# Reading a Binding Site Through Substitutions: A Nanobody on a Gemmatimonadota Ribosomal-Type Domain

The target was a ribosomal protein eL8/eL30/eS12/Gadd45 domain-containing protein from Gemmatimonadota. Its site poses a mixed chemical problem: a helix offering acidic, greasy and aromatic-friendly surface side by side, loops with exposed backbone polar groups, a small nonpolar patch on a strand, and an arginine near a leucine. A binder must satisfy the charges and polar groups without losing the nonpolar contacts between them.

Target sequence: MIGMDAAQQRKLVGLIGLGVRGRGAIIGVQQVREAARRGKLHLAIAAPDASSNSLEKVLPLLHARGITVVAGPSAVELGSAAGREATAVIGIVDKGLAKGIRALSLGPMPDTRRDGEELG

Starting nanobody sequence: QVQLVESGGGLVQSGDSLRLSCTASGRTYFANVMGWYRQAPGKRRELVADILNDGIANYADSVKGRFTISRDNTKDTVYLQMNSLKPEDTAVYYCNARNVLKGRDYWGKGTQVTVSS

Here is the predicted structure of the unmutated complex.
Amino acid sequence: MIGMDAAQQRKLVGLIGLGVRGRGAIIGVQQVREAARRGKLHLAIAAPDASSNSLEKVLPLLHARGITVVAGPSAVELGSAAGREATAVIGIVDKGLAKGIRALSLGPMPDTRRDGEELG
Amino acid sequence: QVQLVESGGGLVQSGDSLRLSCTASGRTYFANVMGWYRQAPGKRRELVADILNDGIANYADSVKGRFTISRDNTKDTVYLQMNSLKPEDTAVYYCNARNVLKGRDYWGKGTQVTVSS
């Protein structure tokens, strides 16, 4: 499967909610940046519809720190999962939770049988 | 957005080693997954190995134990160390980077690896 289907997205939202309630997740660009700098961040979830401005404030730091970023739902849905308004990014500080989210978000086997994929 | 340049291919004998490098440029922080694919004549392109930002790697069964992928995010470079090469490893090797937020792949132009008996 290419990308995350609706059932997988619902599972992701549920895991995020668990993380927020259990203090395994942190919310927002500034808090995610701070956690990344402290070495506390194991994974980040970014809303694909977040503004370039918001993403560019956080993605370069996450990349430099070797933190995996996965696609989340929309910013509105990501915020709702955390009990907040629209949110561009959520960071995962609990290692077990990050592992579960990463496994859910990698999609199908990185399958070379995706025959329609353009070769560059 | 992301450009990829491979190097390190060549002609070697069976049992030899080669190290491939791929350097990314542009907006490389969108490249959440990087990896190597290969395509032999008359065959479909297949995954060899890929690696996440955090260093977690996956390998095709045919290369496990012989090939090692690694990445250096500060240099935006991914490496493929290929040991105990076999003639069946002969292929064009392509670097790939994936932007999972936009569902986009970026590809290098490939580097030829030829393993003679």
């Amino acid at each position: 499967m290419i990308g995350m289907d609706a059932a997988q997205q619902r599972k992701l939202v549920g895991l995020i909610g668990l993380g927020v309630r259990g203090r395994g997740a942190i919310i927002g660009v500034q808090q995610v940046r701070e956690a990344a700098r402290r070495g506390k961040l194991h994974l980040a979830i970014a809303a694909p519809d977040a503004s370039s401005n918001s993403l560019e404030k956080v993605l370069p730091l996450l990349h430099a720190r070797g933190i995996t970023v996965v696609a989340g739902p929309s910013a509105v849905e990501l915020g709702s999962a955390a009990g907040r308004e629209a949110t561009a990014v959520i960071g995962i500080v609990d290692k077990g939770l990050a592992k579960g989210i990463r496994a859910l978000s990698l999609g199908p086997m990185p399958d070379t049988r995706r025959d329609g994929e353009e070769l560059g | 957005q992301v450009q990829l340049v491979e190097s390190g291919g060549g002609l070697v004998q069976s049992g030899d080693s080669l190290r491939l490098s791929c350097t990314a440029s542009g907006r490389t922080y969108f490249a959440n997954v990087m990896g190597w694919y290969r395509q032999a004549p008359g065959k479909r392109r297949e995954l060899v190995a890929d690696i996440l930002n955090d260093g977690i790697a996956n390998y095709a069964d045919s290369v496990k134990g012989r090939f090692t992928i690694s990445r250096d995010n500060t240099k935006d470079t991914v490496y493929l160390q290929m040991n105990s090469l076999k003639p069946e490893d002969t292929a064009v090797y392509y670097c790939n980077a994936r932007n999972v937020l936009k569902g986009r792949d970026y590809w290098g132009k490939g580097t030829q690896v030829t393993v003679s008996s």

Residues are numbered sequentially along each chain, not by an antibody scheme. In the starting model, the binder's first loop (CDR1) lay on the target helix around Glu56, Leu59 and His63. The second (CDR2) met Gly66 to Thr68 and Arg102, and the third (CDR3) reached Ala46, Pro48 and Ala71.

The structures and the effects on binding are all computed: plausible estimates from a prediction model, not measurements. Each step was compared with the incumbent, the best design so far, and only substitutions that scored above it were kept.

## Step 1: Asp54Leu + Lys102His

This pair, one substitution in CDR2 and one in CDR3, scored far below the incumbent. Asp54 had formed a salt bridge with target Arg102 and a hydrogen bond to Thr68, while Lys102 had hydrogen-bonded to the backbone of Pro48. The model could not place the variant reliably. Leucine cannot form a salt bridge, which probably hurt, but the two changes were not separated.

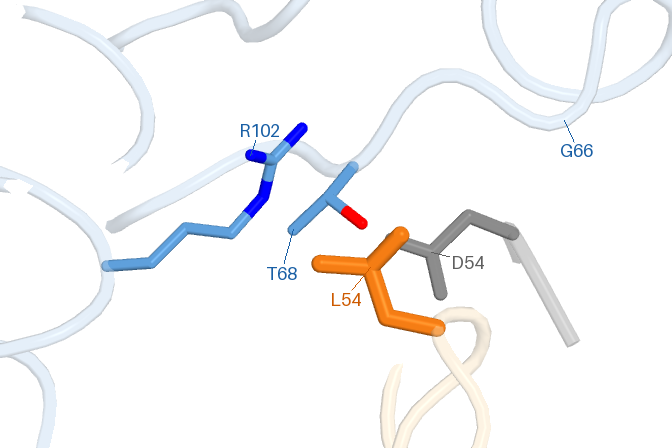
Asp54Leu in close-up, with the old side chain gray, the new one orange, and target residues Gly66, Thr68 and Arg102 blue. Only one of the repeated predictions is pictured each time, with dashes for its possible hydrogen bonds; the text goes by what most predictions agree on, which may be fewer bonds.

## Step 2: Asp54Tyr + Leu101Glu

Position 54 changed again, now alongside Leu101 in CDR3, and the design scored far below the incumbent. Leu101 had rested against target Ala46 and Ala71, a nonpolar patch. No trustworthy binding pose emerged. One likely reason is that glutamate brought a charge to a surface that offered it no partner, though the loss of Asp54 may have mattered as much.

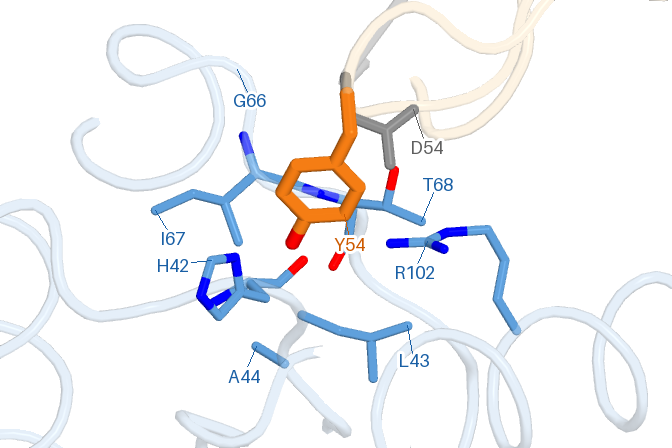
Asp54Tyr, laid onto the earlier design's pose, near target residues Gly66, Thr68 and Arg102.

## Step 3: Tyr29Gly

Tyr29, in CDR1, was replaced alone, and the variant scored far below the incumbent. The tyrosine had hydrogen-bonded to target Glu56 and lain against Glu56, Leu59, Pro60 and His63. Glycine has no side chain to replace any of this, the likely reason the predicted complex lost its definition.

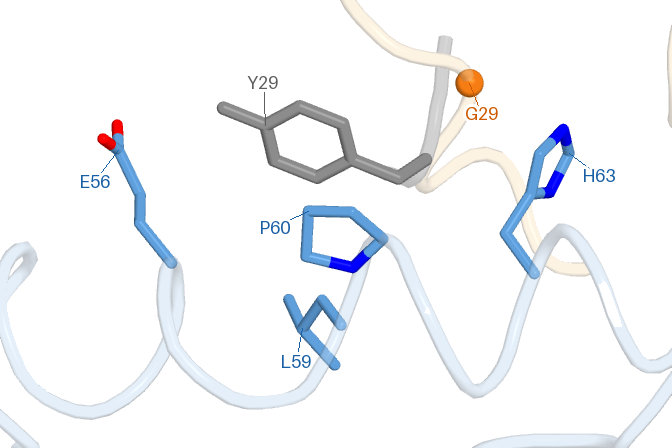
Tyr29Gly, laid onto the earlier design's pose, near target residues Glu56, Leu59, Pro60 and His63.

## Step 4: Tyr29Leu

The same position was tested with a side chain that kept some bulk. It, too, scored far below the incumbent, again without a dependable pose. Leucine is nonpolar but has neither an aromatic ring nor a hydroxyl, so greasiness alone was apparently not enough beside Glu56 and His63.

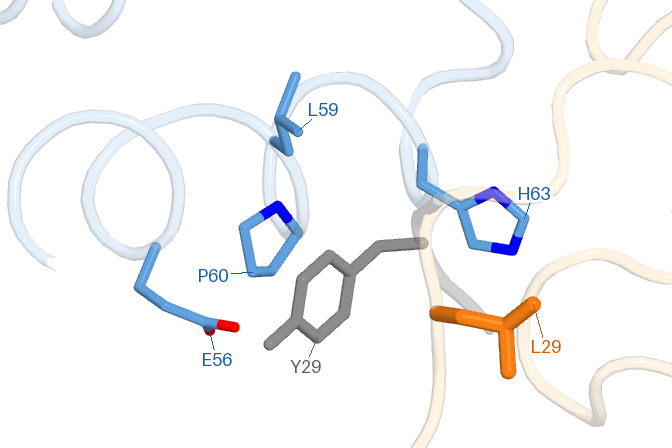
Tyr29Leu near target residues Glu56, Leu59, Pro60 and His63.

## Step 5: Asp50Leu + Lys102Arg

This pair, in CDR2 and CDR3, scored above the incumbent, and both substitutions were carried forward. Asp50 had made no steady contact; Leu50 grazed target Met109. At 102, the lysine's hydrogen bond to the backbone of Pro48 became, with arginine, hydrogen bonds to the backbones of Pro48 and Ala50. Arginine's larger polar group may explain the gain, but the pair was not split.

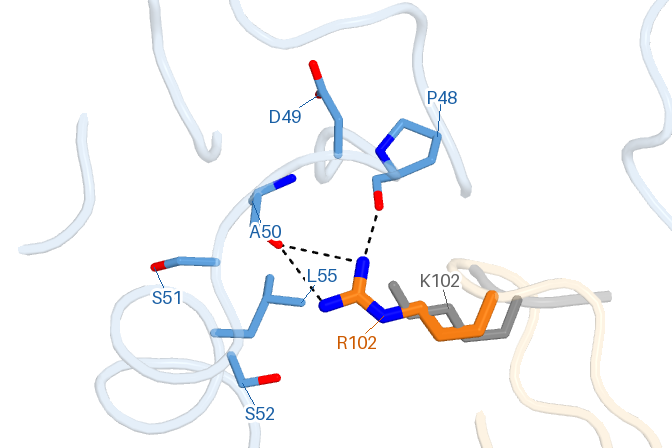
Lys102Arg near target residues Pro48, Ala50 and Ser52.

## Step 6: Phe30Trp + Asn53Thr + Arg98Gln

Three substitutions, one in each CDR, scored above the incumbent together, and all were kept. Phe30 had touched only target Leu59; Trp30 covered Leu55, Glu56 and Leu59 and hydrogen-bonded to Glu56. Thr53 still rested on Gly66 and Ile67 but gave up its side chain's hydrogen bond to the Ile67 backbone. Arg98 had sat near the like-charged Arg114, whereas Gln98 bonded to the backbone of Ile2. The binder also shifted, bringing Leu101 onto Leu59 and Arg102 into a hydrogen bond with Ser52. Tryptophan's larger surface and relief from like charge are plausible contributors, but no single change can claim the credit.

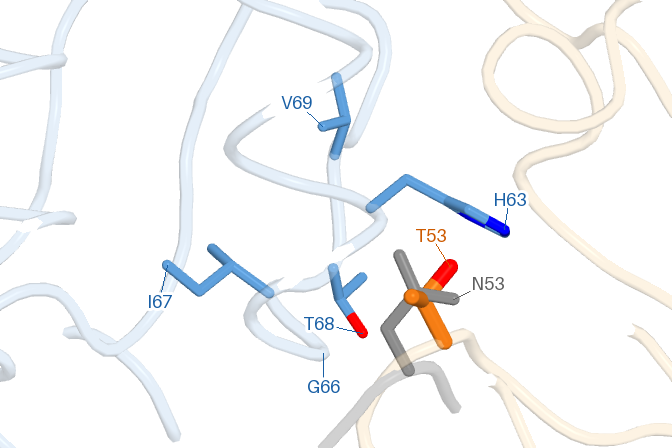
Asn53Thr near target residues Gly66, Ile67 and Thr68.

## Step 7: Asn32Trp + Asn58Leu + Leu101Gln

These changes, again spread over the three CDRs, scored far below the incumbent. Asn32 had only grazed target Val69 and Asn58 had rested on Met109, while Leu101 had been in contact with Ala46, Leu59 and Ala71. The interface could no longer be modelled with confidence. Polar glutamine probably suited that nonpolar pocket poorly, though the bulky Trp32 could also have contributed.

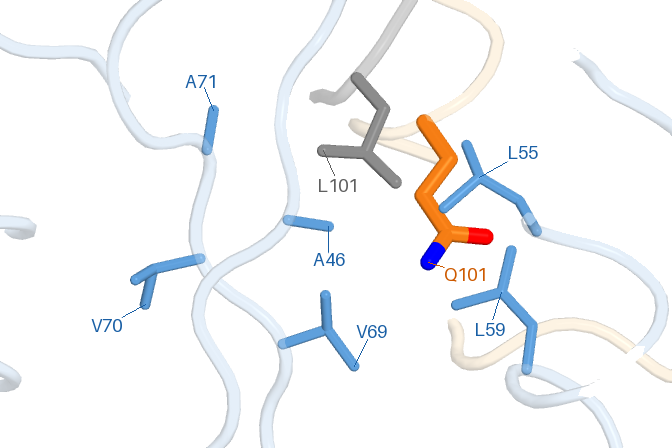
Leu101Gln, laid onto the earlier design's pose, near target residues Ala46, Leu59 and Ala71.

## Step 8: Asp54Thr + Val100Thr

With threonine at both positions, the design scored far below the incumbent. Asp54 had held Thr68 through both backbone and side-chain hydrogen bonds and Arg102 through a salt bridge; Val100 had made only glancing contacts. The predicted pose was again unreliable. Threonine is polar but uncharged, so loss of the salt bridge is the likelier cause.

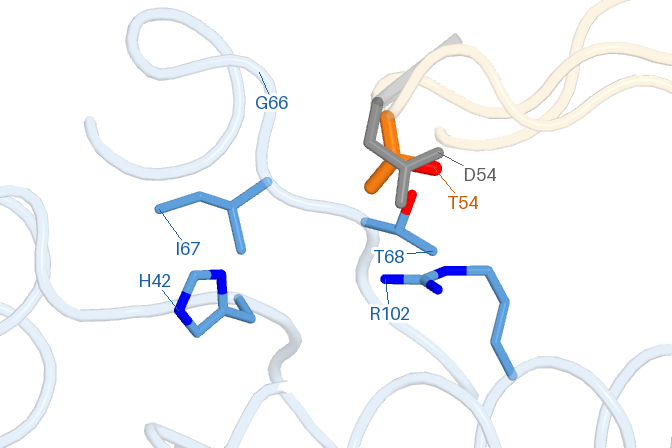
Asp54Thr, laid onto the earlier design's pose, near target residues Gly66, Thr68 and Arg102.

## Step 9: Trp30Phe + Leu52Thr

This pair, in CDR1 and CDR2, scored far below the incumbent. Phe30 kept Leu59 but lost Leu55 and Glu56, including the hydrogen bond. Leu52 had lain against Thr68, Arg102 and Leu106; Thr52 only grazed Thr68. Both changes removed nonpolar surface, the probable reason for the fall, but their shares remained unknown.

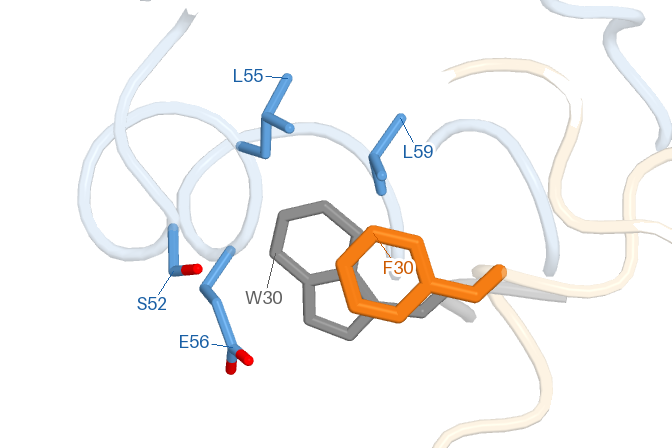
Trp30Phe near target residues Leu55, Glu56 and Leu59.

## Step 10: Trp30Phe + Arg102Lys

Phenylalanine returned at position 30, this time with lysine at 102, and the design scored below the incumbent, a plainer and smaller drop than in the previous step. Phe30 again touched only Leu59, and Lys102 kept the bond to the Pro48 backbone but lost those to Ala50 and Ser52. Fewer polar contacts on both sides fit the decline.

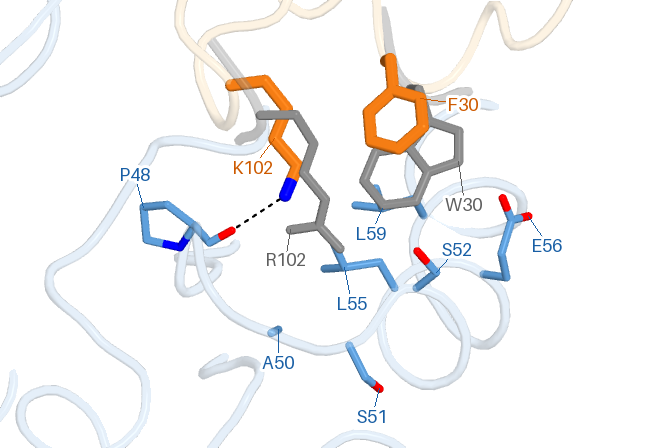
Trp30Phe and Arg102Lys near target residues Pro48, Ala50, Ser52, Glu56 and Leu59.

## Step 11: Ala31Val

A single small change in CDR1 scored above the incumbent, and Val31 was carried forward. Ala31 had made no steady contact with the target, and valine did no more than brush His63. The contacts are too slight to explain the gain.

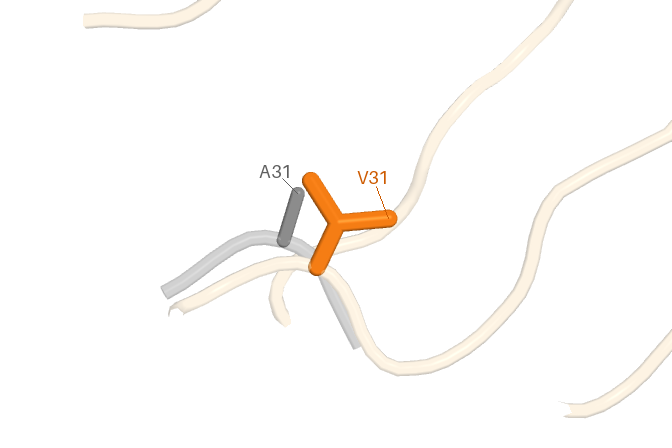
Ala31Val in close-up, where no target residue is close enough to be drawn.

## Step 12: Asn32Pro + Arg102Met

Together these scored far below the incumbent. Pro32 grazed Val69 just as Asn32 had. Met102, however, lost the hydrogen bonds to Pro48, Ala50 and Ser52 and merely touched Ser52. Methionine is uncharged and cannot replace arginine's hydrogen bonding, a likely reason for the loss, although an effect of proline on the loop cannot be excluded.

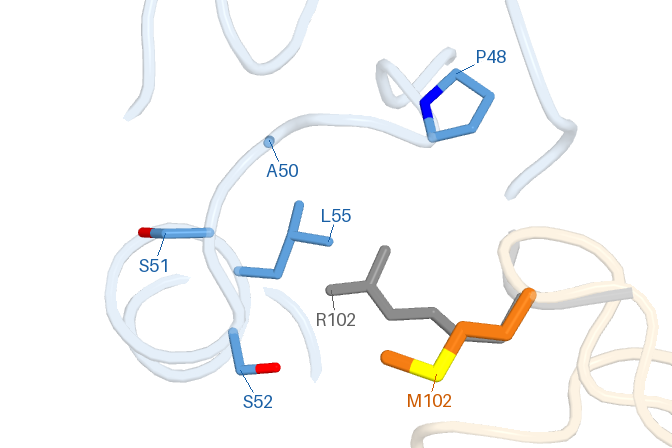
Arg102Met near target residues Pro48, Ala50 and Ser52.

## Step 13: Arg27Tyr + Asn96Ser + Gly103Arg

This trio scored far below the incumbent. Arg27, in CDR1, had formed a salt bridge with target Glu56, and Tyr27 made no steady contact. Position 96 touched nothing before or after, and Arg103 lost even glycine's slight contact with Met1. The binder shifted, and Trp30 lost its bond to Glu56. Loss of the positive charge opposite Glu56 is the clearest candidate, but it was not tested alone.

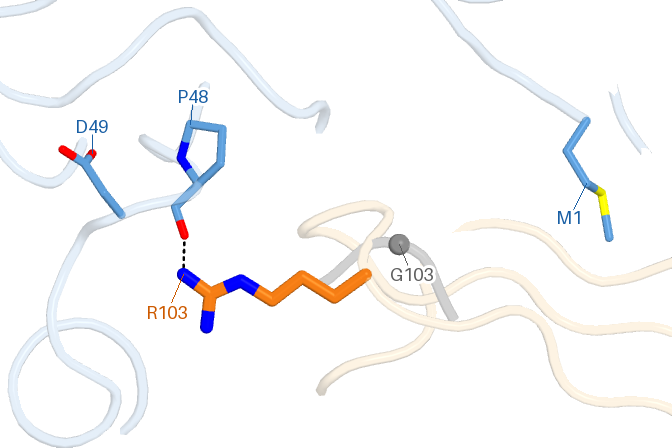
Gly103Arg near target residues Met1, Pro48 and Asp49.

## Step 14: Thr53Ile + Asp105Ser

The result was a score below the incumbent, though not a collapse. Ile53 touched more of the target than Thr53 had, reaching His63 and Thr68 as well as Gly66 and Ile67, but backbone hydrogen bonds to Thr68 disappeared. Ser105 only grazed Met1, where Asp105 had rested. Added nonpolar contact apparently did not compensate for what was lost.

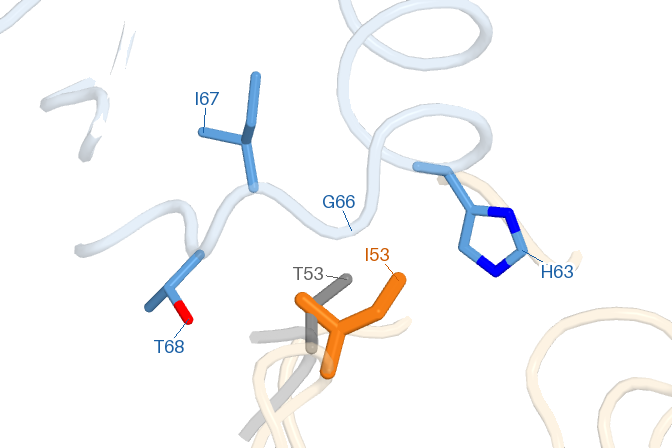
Thr53Ile near target residues His63, Gly66, Ile67 and Thr68.

## Step 15: Asp54Tyr + Asn96Ser + Leu101Met

This combination scored far below the incumbent, with no credible pose. It removed Asp54's salt bridge with Arg102 and replaced Leu101, which had filled the space by Ala46, Leu59 and Ala71. Methionine is also nonpolar, so the missing charge at 54 is the more likely culprit, but the test does not prove it.

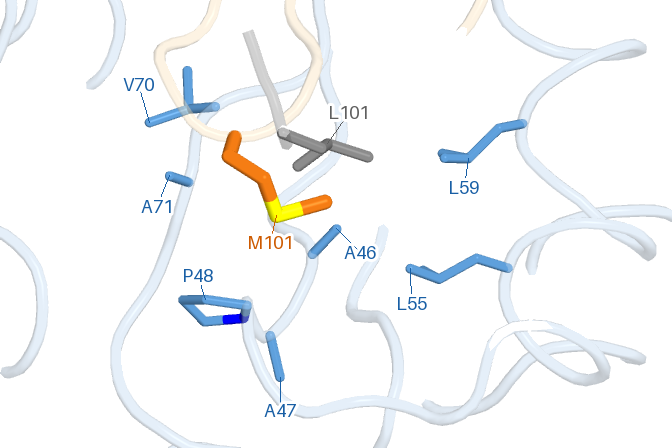
Leu101Met near target residues Ala46, Leu59 and Ala71.

## Step 16: Arg102Asp

Arg102 was changed alone, and the variant scored far below the incumbent. Its hydrogen bonds to Pro48, Ala50 and Ser52 all vanished, and Asp102 made no steady contact. The binder shifted and Trp30 lost its hold on Ser52 and Glu56. A shorter side chain of opposite charge evidently could not do arginine's job in the model.

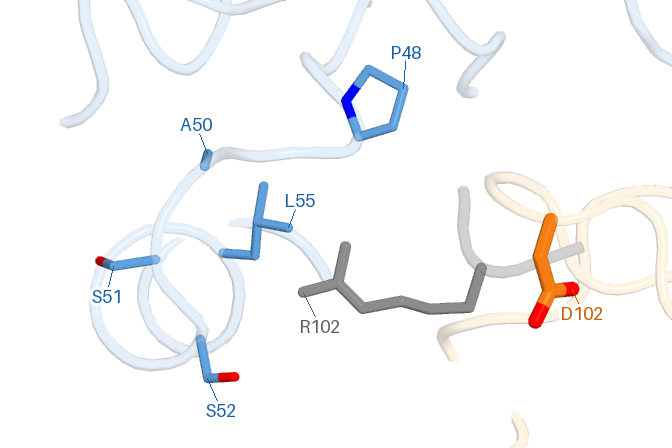
Arg102Asp near target residues Pro48, Ala50 and Ser52.

## Step 17: Tyr29Arg + Arg102Lys

This pair scored far below the incumbent. Arg29 formed a salt bridge with Glu56 and still touched Pro60 and His63, but lost Leu59. Lys102 only grazed Pro48. The new charge pairing did not make up for the losses, perhaps because arginine lacks tyrosine's aromatic ring.

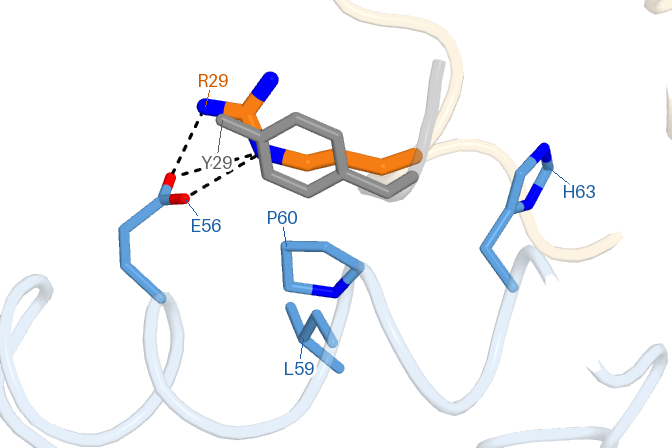
Tyr29Arg near target residues Glu56, Leu59, Pro60 and His63.

The overall best was therefore the design from Step 11, carrying Phe30Trp, Ala31Val, Asp50Leu, Asn53Thr, Arg98Gln and Lys102Arg. It scored far above the starting design, with a confidently predicted interface.

Final sequence: QVQLVESGGGLVQSGDSLRLSCTASGRTYWVNVMGWYRQAPGKRRELVALILTDGIANYADSVKGRFTISRDNTKDTVYLQMNSLKPEDTAVYYCNAQNVLRGRDYWGKGTQVTVSS

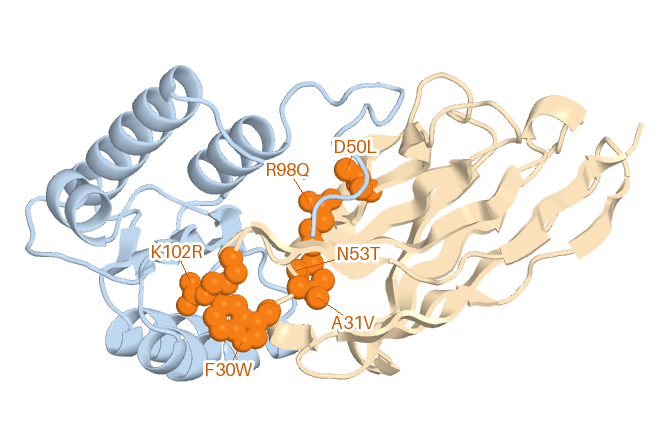
The whole final complex, with the target pale blue, the binder pale orange, and the side chains that differ from the start shown as orange spheres.

## What This Target Wants from a Binder

The predictions favor an aromatic, hydrogen-bonding side chain at position 29. Glycine and leucine each failed there alone, and arginine failed in a pair. Next to it, tryptophan at 30 looks preferable to phenylalanine for covering Leu55, Glu56 and Leu59, and a positive charge at 27 appears useful opposite Glu56, though both were tested only in combinations.

Position 102 favors arginine, which reaches the loop at Pro48, Ala50 and Ser52. Aspartate failed there alone; histidine, lysine and methionine appeared only in designs that lost ground, always with other changes. Aspartate at 54 seems to suit Arg102 and Thr68, since every design replacing it fell far behind, but never in isolation. The same caution applies to leucine at 101, against Ala46, Leu59 and Ala71, and at 52, near Arg102 and Leu106.

Threonine at 53 belonged to a favorable set, and isoleucine to an unfavorable one. The gains at 31, 50 and 98 are less well explained, and only that at 31 was isolated. What to avoid, on these predictions, is trading a paired charge for a neutral side chain, placing polar groups against the alanine patch, or assuming that more nonpolar contact will repay lost hydrogen bonds.